# Mutating a nanobody against an ArsR family regulator

The target is an ArsR family transcriptional regulator from Planctomycetota.

Target sequence: MTGDSQAGFCARLLRVLADHTRLRVVRMLLDGERRAGEIGRRLGIEKTLLSHHLRVLREAGVVVGRRVGKSVVYSLAPAMRTTAQRAAIDLGCCRLQFDQDGTPAGTSAAKREGTAQ

Starting nanobody, numbered sequentially like the target: QVQLVESGGGLVQAGGSLRLSCAASGFTSSNYIYAWYRQAPGKEREWVAAINLRWGITRYADSVKGRFTISRDNAKNTVYLQMNSLKPEDTAVYYCNVTDLAREDPDNDYWGQGTQVTVSA

Predicted structure:
């Protein structure tokens, strides 16, 4: 494996994440797994378009899917999560840190609206 | 379909080494992520290491960096976890997991049955 191979892989991941919808999906999944239907409802995205974005993320290795009944539950691929940061994804070459509200989720995570979240 | 067979577990003294193997059969694409997970008694299963076979990119959990190495033998469709400098806290059942990134079905990962690793003081 060469430095060119790692740079190519990193650039590919960044291009996948440089999409408004896919970035919103990833940010939602930082908080835990979600059913595909819930993702679509929360983001206001019609089913076919969402399926396309989830497939792109899945094929890039950013998310994984698991069938539960007739639904698919999505989560971040384990390698993309960090154990030290709840609002970040680890691309290997770099980490993308997302802003959170001023309250750590663990202390006020009852819900966001209720804050649901 | 993809079938996974882990091997190489056992009992070892602290400071020792083991090499786990995960042999996969049923490959129909070249775009897989192999991962190792472990589960100690009374704890949740945790991710340990992964290799993206297409790109050769390896990743490790912080708790094992520098001690464990994931590698592959493309000719045998086998992935290895070389575990050095083993500690009692590495004691767990180790599971192989494969994700088929090329599969259109979203339910695209597979699990082995696990192999026990026990590290004595």
């Amino acid at each position: 494996m060469t430095g060119d191979s790692q740079a190519g892989f990193c650039a590919r991941l960044l291009r996948v994440l440089a999409d408004h919808t896919r970035l919103r999906v990833v940010r939602m999944l930082l908080d835990g797994e979600r059913r595909a239907g819930e993702i679509g409802r929360r983001l206001g995205i019609e089913k076919t378009l969402l399926s396309h974005h989830l497939r792109v993320l899945r094929e890039a290795g950013v998310v994984v899917g698991r069938r539960v009944g007739k639904s698919v539950v999505y989560s971040l691929a384990p390698a993309m999560r960090t154990t030290a940061q709840r609002a970040a994804i680890d691309l290997g070459c770099c980490r993308l840190q997302f802003d959170q509200d001023g309250t750590p989720a663990g202390t006020s995570a009852a819900k966001r609206e209720g804050t649901a979240q | 379909q993809v079938q996974l067979v882990e091997s190489g577990g056992g009992l070892v003294q602290a400071g020792g080494s083991l090499r786990l193997s995960c042999a996969a059969s049923g490959f129909t694409s070249s775009n897989y992520i192999y991962a190792w997970y472990r589960q100690a008694p009374g704890k949740e299963r945790e991710w340990v290491a992964a290799i993206n076979l297409r790109w050769g990119i390896t990743r490790y959990a912080d708790s094992v960096k520098g001690r464990f190495t994931i590698s592959r033998d493309n000719a045998k469709n086998t992935v290895y976890l070389q575990m050095n400098s083993l500690k009692p806290e590495d004691t767990a059942v180790y599971y192989c997991n494969v994700t088929d990134l090329a599969r259109e079905d979203p339910d695209n990962d597979y699990w082995g049955q696990g192999t026990q690793v026990t590290v004595s003081a």

All structures and binding effects here are computed predictions, not measurements.

## CDR2 near the target's Phe9 and Leu91

Do phenylalanine in place of the nanobody's Gly56 and tyrosine in place of its Arg59 hurt or help binding?

Result: They hurt predicted binding badly. Gly56 only grazes the target's Met1, but Arg59 hydrogen-bonds to the target backbone at Ala79, Asp90 and Leu91 and packs on Ala79, Leu91 and Gly92. Tyrosine is unlikely to reproduce that network. The mutant cannot be placed reliably, however, and the two mutations cannot be separated.

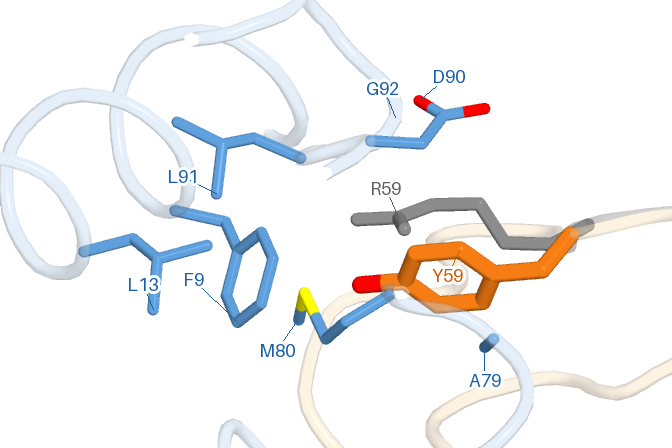
Tyrosine (orange) in place of Arg59 (gray), with target residues including Ala79, Asp90 and Leu91 in blue. Each close-up shows one of several predicted models, with close polar atoms joined by dashes; the description keeps to bonds found in a majority of the models.

How does binding shift, if at all, with asparagine in place of Arg59?

Result: It is predicted to shift far downward. No dependable pose emerges, and this time the mutation stands alone. Asparagine is probably too short to reach the backbone groups that arginine ties together.

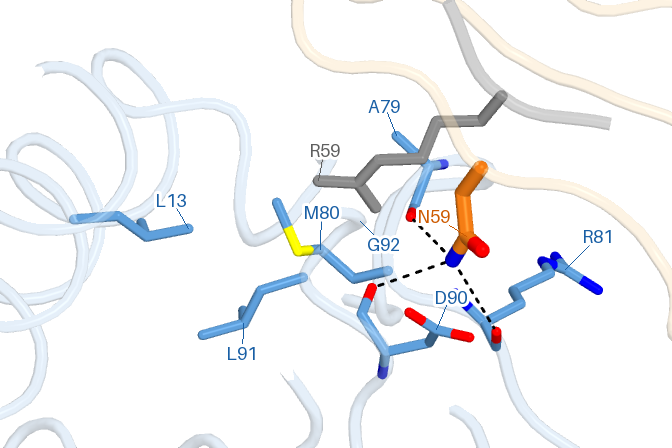
Asparagine in place of Arg59, near the target's Ala79, Asp90 and Leu91.

With phenylalanine in place of Ile57, would binding suffer?

Result: Yes, predicted binding suffers greatly. Ile57 packs on the target's Met1, Gln6 and Phe9, whereas the mutant's position is uncertain. A flat ring may suit this patch less well than a compact, branched side chain.

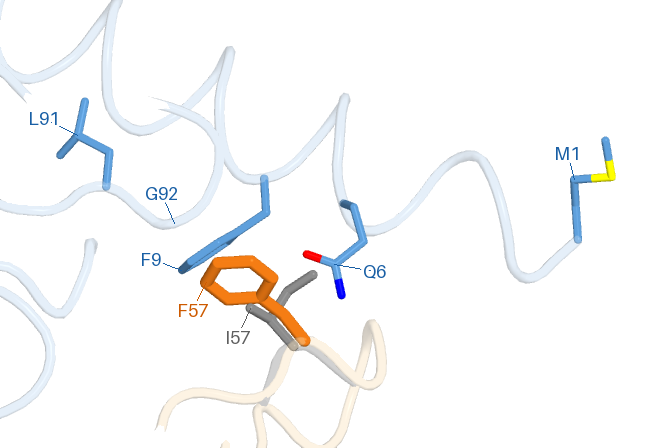
Phenylalanine in place of Ile57, near the target's Met1, Gln6 and Phe9.

## CDR3 around the target's Arg58

Do valine in place of Arg103 and glutamate in place of Pro106 leave binding unchanged?

Result: No, predicted binding goes down. Arg103 only brushes the target's Arg58, while Pro106 packs on Arg58 and Val72. Removing proline could cost both packing and loop rigidity, but with two mutations and no trustworthy pose, that remains a guess.

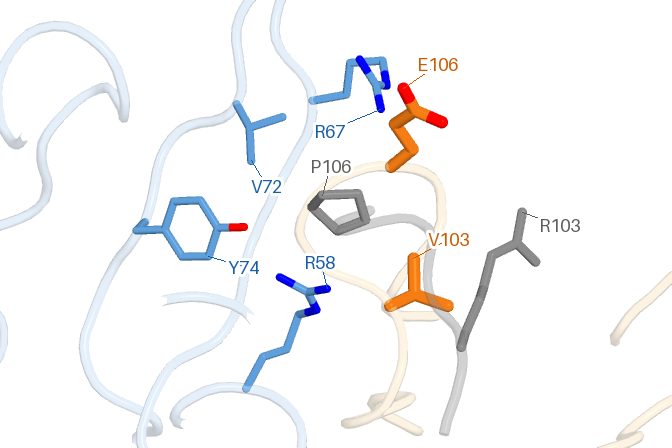
Valine in place of Arg103 and glutamate in place of Pro106, laid onto the incumbent's pose near the target's Arg58, Arg67 and Val72.

Is aspartate in place of Asn108 bad news for binding?

Result: Yes, the prediction is bad news. Asn108 makes only glancing contact with the target's Arg58 and Gly65, and the mutant has no reliable pose. Aspartate adds a charge and removes a hydrogen-bond donor, but such faint contacts do not explain the loss.

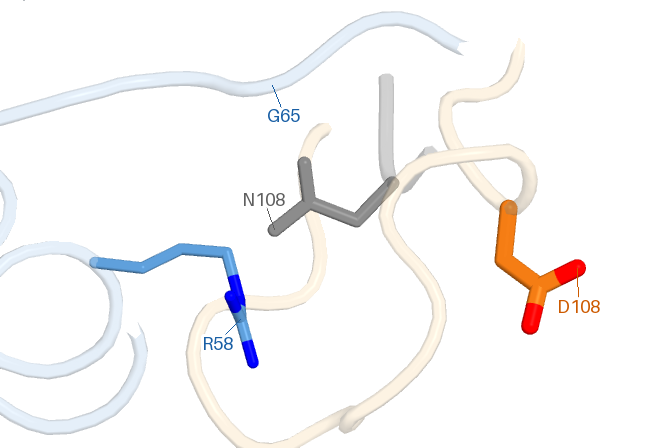
Aspartate in place of Asn108, near the target's Arg58 and Gly65.

Do isoleucine in place of Leu101 and glycine in place of Asn108 hurt or help?

Result: They hurt modelled binding severely. Leu101 packs on the target's Gly61 and Asn108 lies lightly against Gly65, but the mutant's contacts cannot be established. Branching nearer the backbone at 101 or extra flexibility at 108 could each disturb the loop.

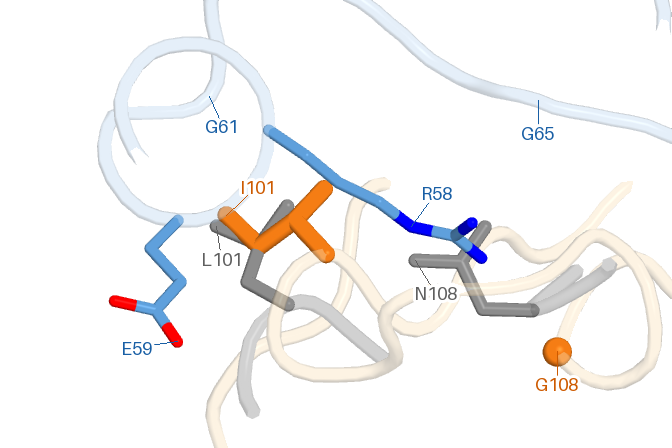
Isoleucine in place of Leu101 and glycine in place of Asn108, near the target's Arg58, Gly61 and Gly65.

## CDR2 near the target's Met1 and Gly61

How does binding shift, if at all, with leucine in place of Gly56?

Result: Predicted binding hardly shifts, so the starting design remains the incumbent. Glycine's faint touch on the target's Met1 gives way to no lasting contact. The nanobody's Arg59 loses its hydrogen bond to the target's Ala79, while its Lys65 no longer lies near the like-charged target Arg95. These effects may offset each other.

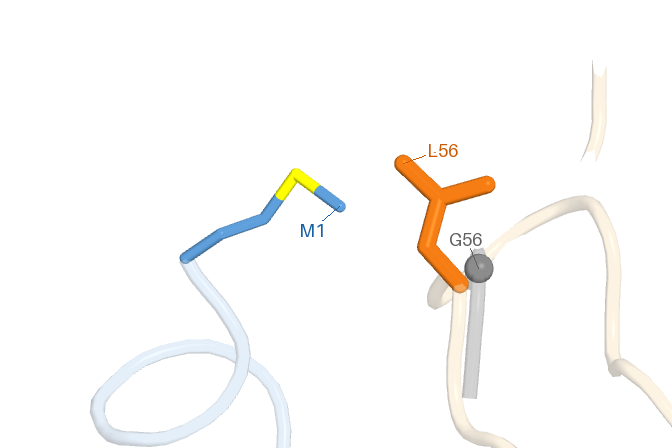
Leucine in place of Gly56, near the target's Met1.

With tyrosine in place of Asn52, would binding suffer?

Result: No, predicted binding improves greatly, and this mutant becomes the incumbent. Asparagine scarcely reaches the target's Phe9. Tyrosine packs on Phe9, Gly61 and Ala79 and hydrogen-bonds to the Gly61 backbone, so it seems to supply both a nonpolar surface and a well-placed polar tip.

The pose also shifts. The nanobody's Asn31 and Leu101 gain hydrogen bonds involving the target's Glu59 and Arg58 respectively, and its Trp55 trades packing on the target's Gly8 for Ala60. Its Glu104 loses a backbone hydrogen bond to Arg58, while its Arg54 escapes the like charge of the target's Arg12.

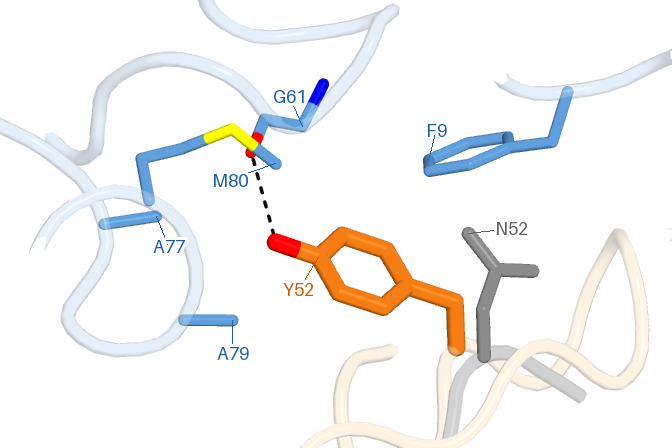
Tyrosine in place of Asn52, near the target's Phe9, Gly61 and Ala79.

## The CDR3 and CDR1 margins

Does serine in place of Asp107 leave binding unchanged?

Result: Yes, it is essentially unchanged in the prediction, and the mutation is not kept. Asp107 packs on the target's Arg67 in the starting design, but in the incumbent's pose it has no persistent target contact. Neither does serine.

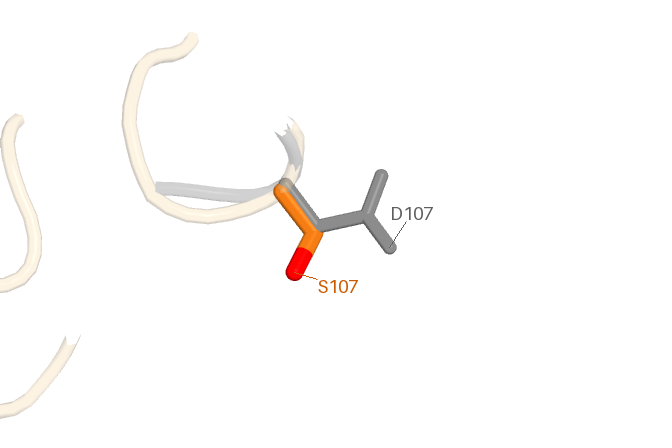
Serine in place of Asp107, with no target residue close enough to draw.

Are leucines in place of Tyr32 and Ile33 bad news for binding?

Result: No, they are good news for predicted binding, and both pass into the new incumbent. Position 32 has no stable target contact before or after. Ile33 skims the target's Val64, and Leu33 skims Pro78 as well. The nanobody's Tyr37 gains packing on Pro78, while its Tyr52 and Leu101 lose packing on the target's Ala79 and Gly61 respectively. The benefit may come from indirect reseating, and neither leucine can be credited alone.

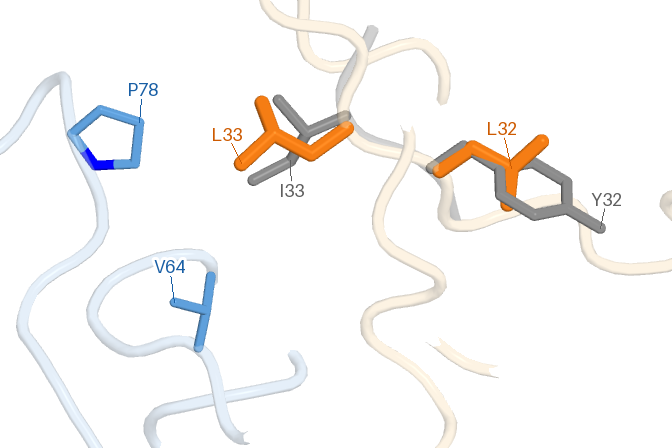
Leucines in place of Tyr32 and Ile33, with the target's Val64 and Pro78.

## Contacts with the target's Phe9 and Arg58 helices

Do valine in place of Ile57 and glutamate in place of Arg103 hurt or help?

Result: Neither, by prediction, and the incumbent stays. Ile57 now packs on the target's Ser5 and Phe9, and valine keeps only Phe9. Position 103 goes from a backbone hydrogen bond with the target's Arg58 to a slight touch, while the nanobody's Asp105 gains a salt bridge with the target's Arg67. Small losses and gains may balance.

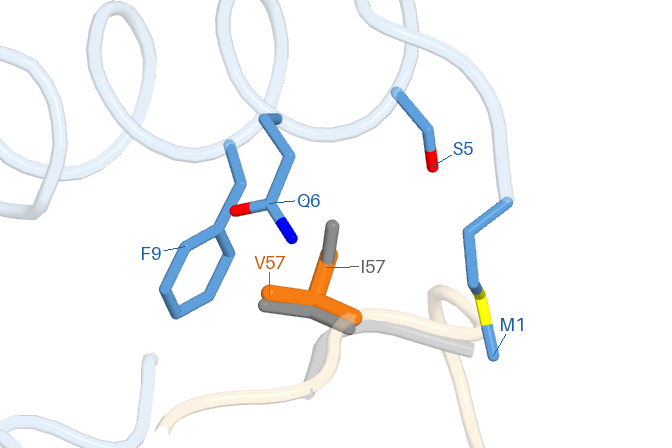
Valine in place of Ile57, near the target's Ser5, Gln6 and Phe9.

How does binding shift, if at all, with leucine in place of Ile57 and threonine in place of Arg59?

Result: It shifts steeply downward in the prediction. In the incumbent, Arg59 hydrogen-bonds to the target's Gln6 and Leu91 backbone and packs on Phe9 and Ala79, beside Ile57. The mutant yields no credible pose. Threonine's short reach is a plausible cause, as with asparagine, though leucine may contribute.

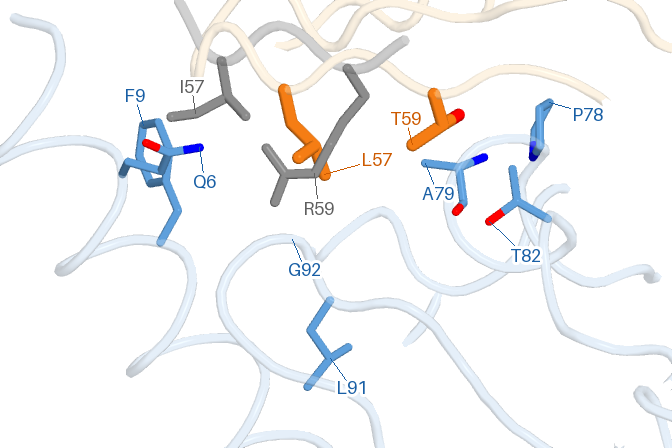
Leucine in place of Ile57 and threonine in place of Arg59, near the target's Gln6, Phe9, Ala79 and Leu91.

With tyrosine in place of Ile57 and glutamine in place of Arg59, would binding suffer?

Result: Yes, predicted binding suffers. Tyr57 packs on the target's Gln6, Phe9 and Gly92. Gln59 keeps Ala79 and hydrogen-bonds to Asp90, but lacks arginine's bonds to Gln6 and Leu91. The nanobody's Tyr52 adds packing on the target's Ala79 and Met80, while its Tyr37 loses Pro78. The new contacts apparently do not compensate for the old.

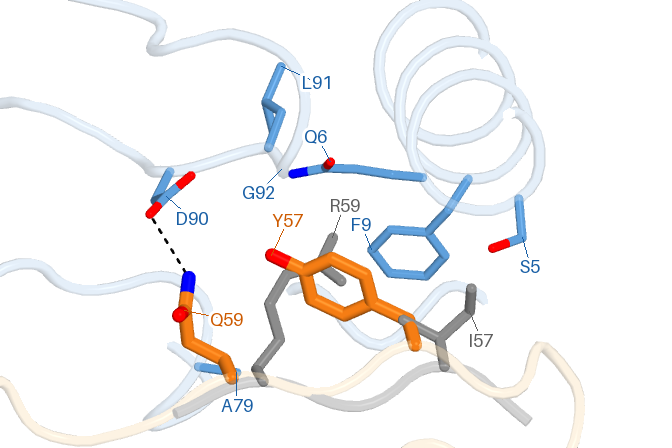
Tyrosine in place of Ile57 and glutamine in place of Arg59, near the target's Gln6, Phe9, Asp90 and Gly92.

Does arginine in place of Ala102 leave binding unchanged?

Result: Yes, computed binding is about the same, and the mutation is dropped. Both side chains merely graze the target's Arg58 and Glu59, and arginine forms no salt bridge with that glutamate. The nanobody's Tyr37 loses packing on the target's Pro78 at no evident cost.

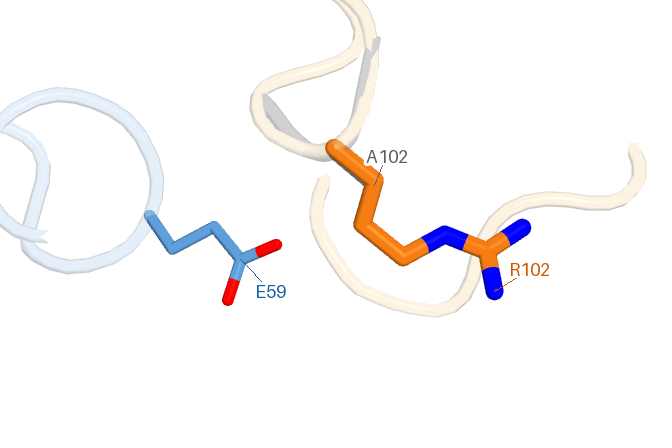
Arginine in place of Ala102, near the target's Glu59.

## The surface from the target's Phe9 to Glu59 and Val64

Is glutamine in place of Tyr52 bad news for binding?

Result: Yes, the prediction is very bad news. Glutamine still packs on the target's Phe9 but loses both packing and the hydrogen bond at Gly61. The pose shifts, and the nanobody's Tyr37, Trp55 and Leu101 lose contacts with the target's Pro78, Ala60 and Arg58 respectively. A flexible polar side chain seems unable to stand in for the rigid ring and its hydroxyl.

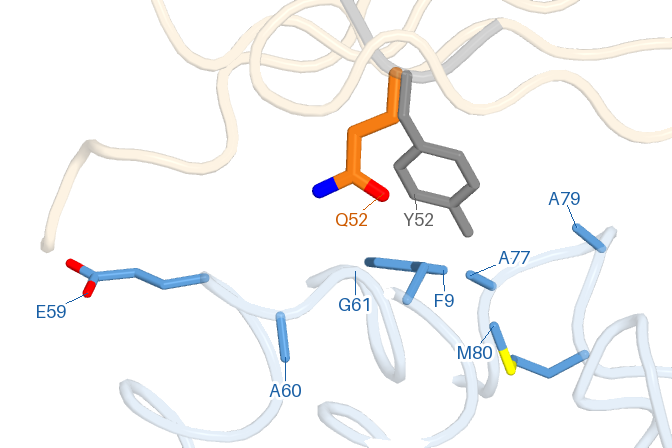
Glutamine in place of Tyr52, near the target's Phe9, Ala60 and Gly61.

Do serine in place of Ile57 and valine in place of Thr99 hurt or help?

Result: They hurt predicted binding heavily. Serine keeps the target's Phe9 and hydrogen-bonds to Gln6 but gives up Ser5. Thr99 packs on the target's Val64, which valine scarcely meets. The nanobody's Trp55 loses the target's Ala60, although its Tyr52 and Leu101 regain Ala79 and Gly61. Poorer packing at either mutated site could be responsible.

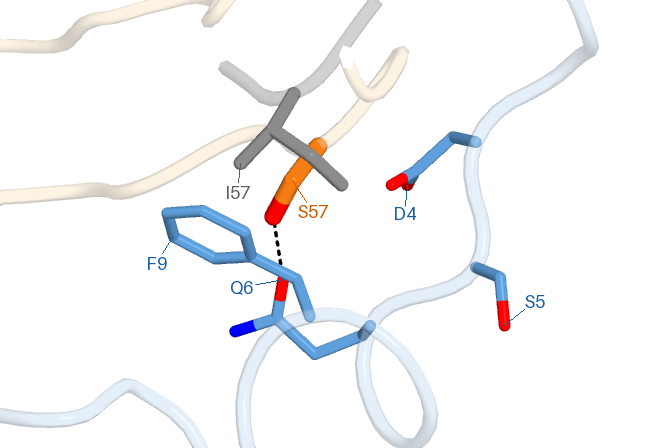
Serine in place of Ile57, near the target's Ser5, Gln6 and Phe9.

How does binding shift, if at all, with leucine in place of Tyr52?

Result: Modelled binding shifts sharply downward. Like glutamine, leucine keeps the target's Phe9 but loses Gly61. The nanobody's Tyr37 and Thr99 also lose packing on the target's Pro78 and Val64. Hydrophobicity alone thus appears insufficient without tyrosine's reach to Gly61.

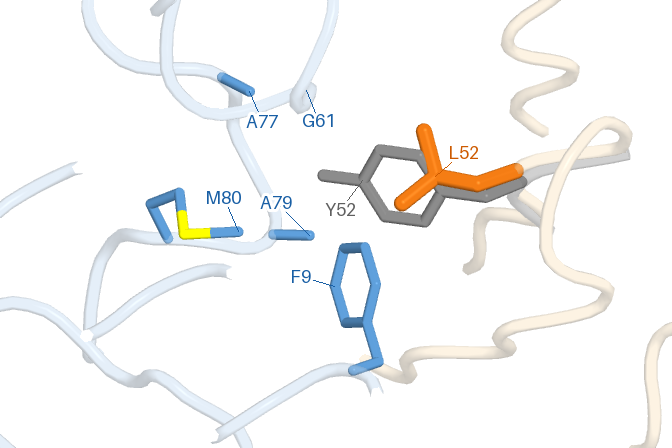
Leucine in place of Tyr52, near the target's Phe9, Gly61 and Ala79.

With lysine in place of Asn31, would binding suffer?

Result: Yes, it is predicted to suffer greatly. Asn31 hydrogen-bonds to the backbone of the target's Glu59, whereas lysine holds no lasting contact. A positive charge near glutamate looks attractive, but the interaction here is with the backbone, which a short amide probably fits better.

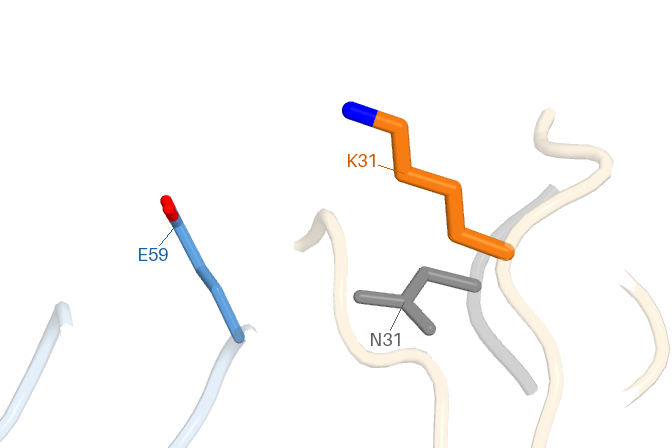
Lysine in place of Asn31, near the target's Glu59.

Do leucine in place of Tyr52 and glutamine in place of Leu101 leave binding unchanged?

Result: No, predicted binding goes far down. Leu52 again lacks the target's Gly61, and the nanobody's Tyr37 loses Pro78. Gln101 preserves leucine's packing and backbone hydrogen bond with the target's Arg58 and adds bonds to the backbone of Arg58 and Val63. Since Leu52 alone causes a large loss, glutamine need not be harmful, but it does not rescue the mutant.

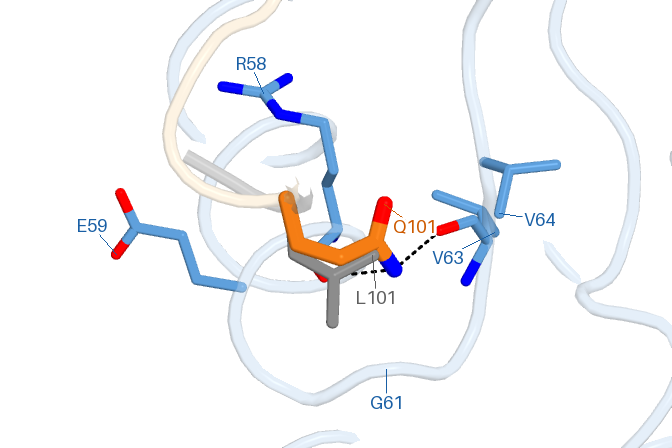
Glutamine in place of Leu101, near the target's Arg58, Gly61 and Val63.

## What this target wants from a binder

The best design is the last incumbent, with leucines in place of Tyr32 and Ile33 and tyrosine in place of Asn52. Its interface is modelled with confidence, and its predicted binding is far better than the starting design's.

Final sequence: QVQLVESGGGLVQAGGSLRLSCAASGFTSSNLLYAWYRQAPGKEREWVAAIYLRWGITRYADSVKGRFTISRDNAKNTVYLQMNSLKPEDTAVYYCNVTDLAREDPDNDYWGQGTQVTVSA

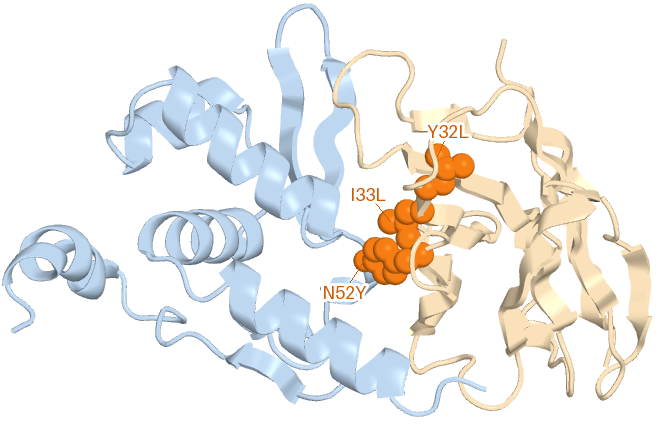
The final complex, with the target in pale blue, the nanobody in pale orange and the side chains that differ from the start as orange spheres.

In the nanobody's CDR2, the predictions favor tyrosine at 52, bridging the target's Phe9 and Gly61 backbone, and arginine at 59, long enough to bond with the target's Gln6 and Leu91. Position 57 appears to want a compact, branched, nonpolar side chain against Phe9: isoleucine, or perhaps valine. In CDR1, they favor asparagine at 31 for the target's Glu59 backbone, along with the leucine pair at 32 and 33.

In CDR3, the final model has Thr99 on the target's Val64, Leu101 and Arg103 bonding to Arg58 through their backbones, Pro106 on Arg67, and Asn108 bonded to the Gly65 backbone. The nanobody's Glu104 forms a salt bridge with Arg58 and a hydrogen bond with the target's Tyr74. Elsewhere, its Trp55 covers the target's Phe9, Arg12 and Ala60, and its framework Tyr37 and Trp47 pack on Pro78. These last four nanobody residues are never mutated, so their importance is untested.

The predictions argue against replacing Tyr52 or Arg59, and against phenylalanine at 57, lysine at 31 or aspartate at 108. Nanobody positions 56, 102 and 107 each tolerate the single mutation tried, without predicted benefit.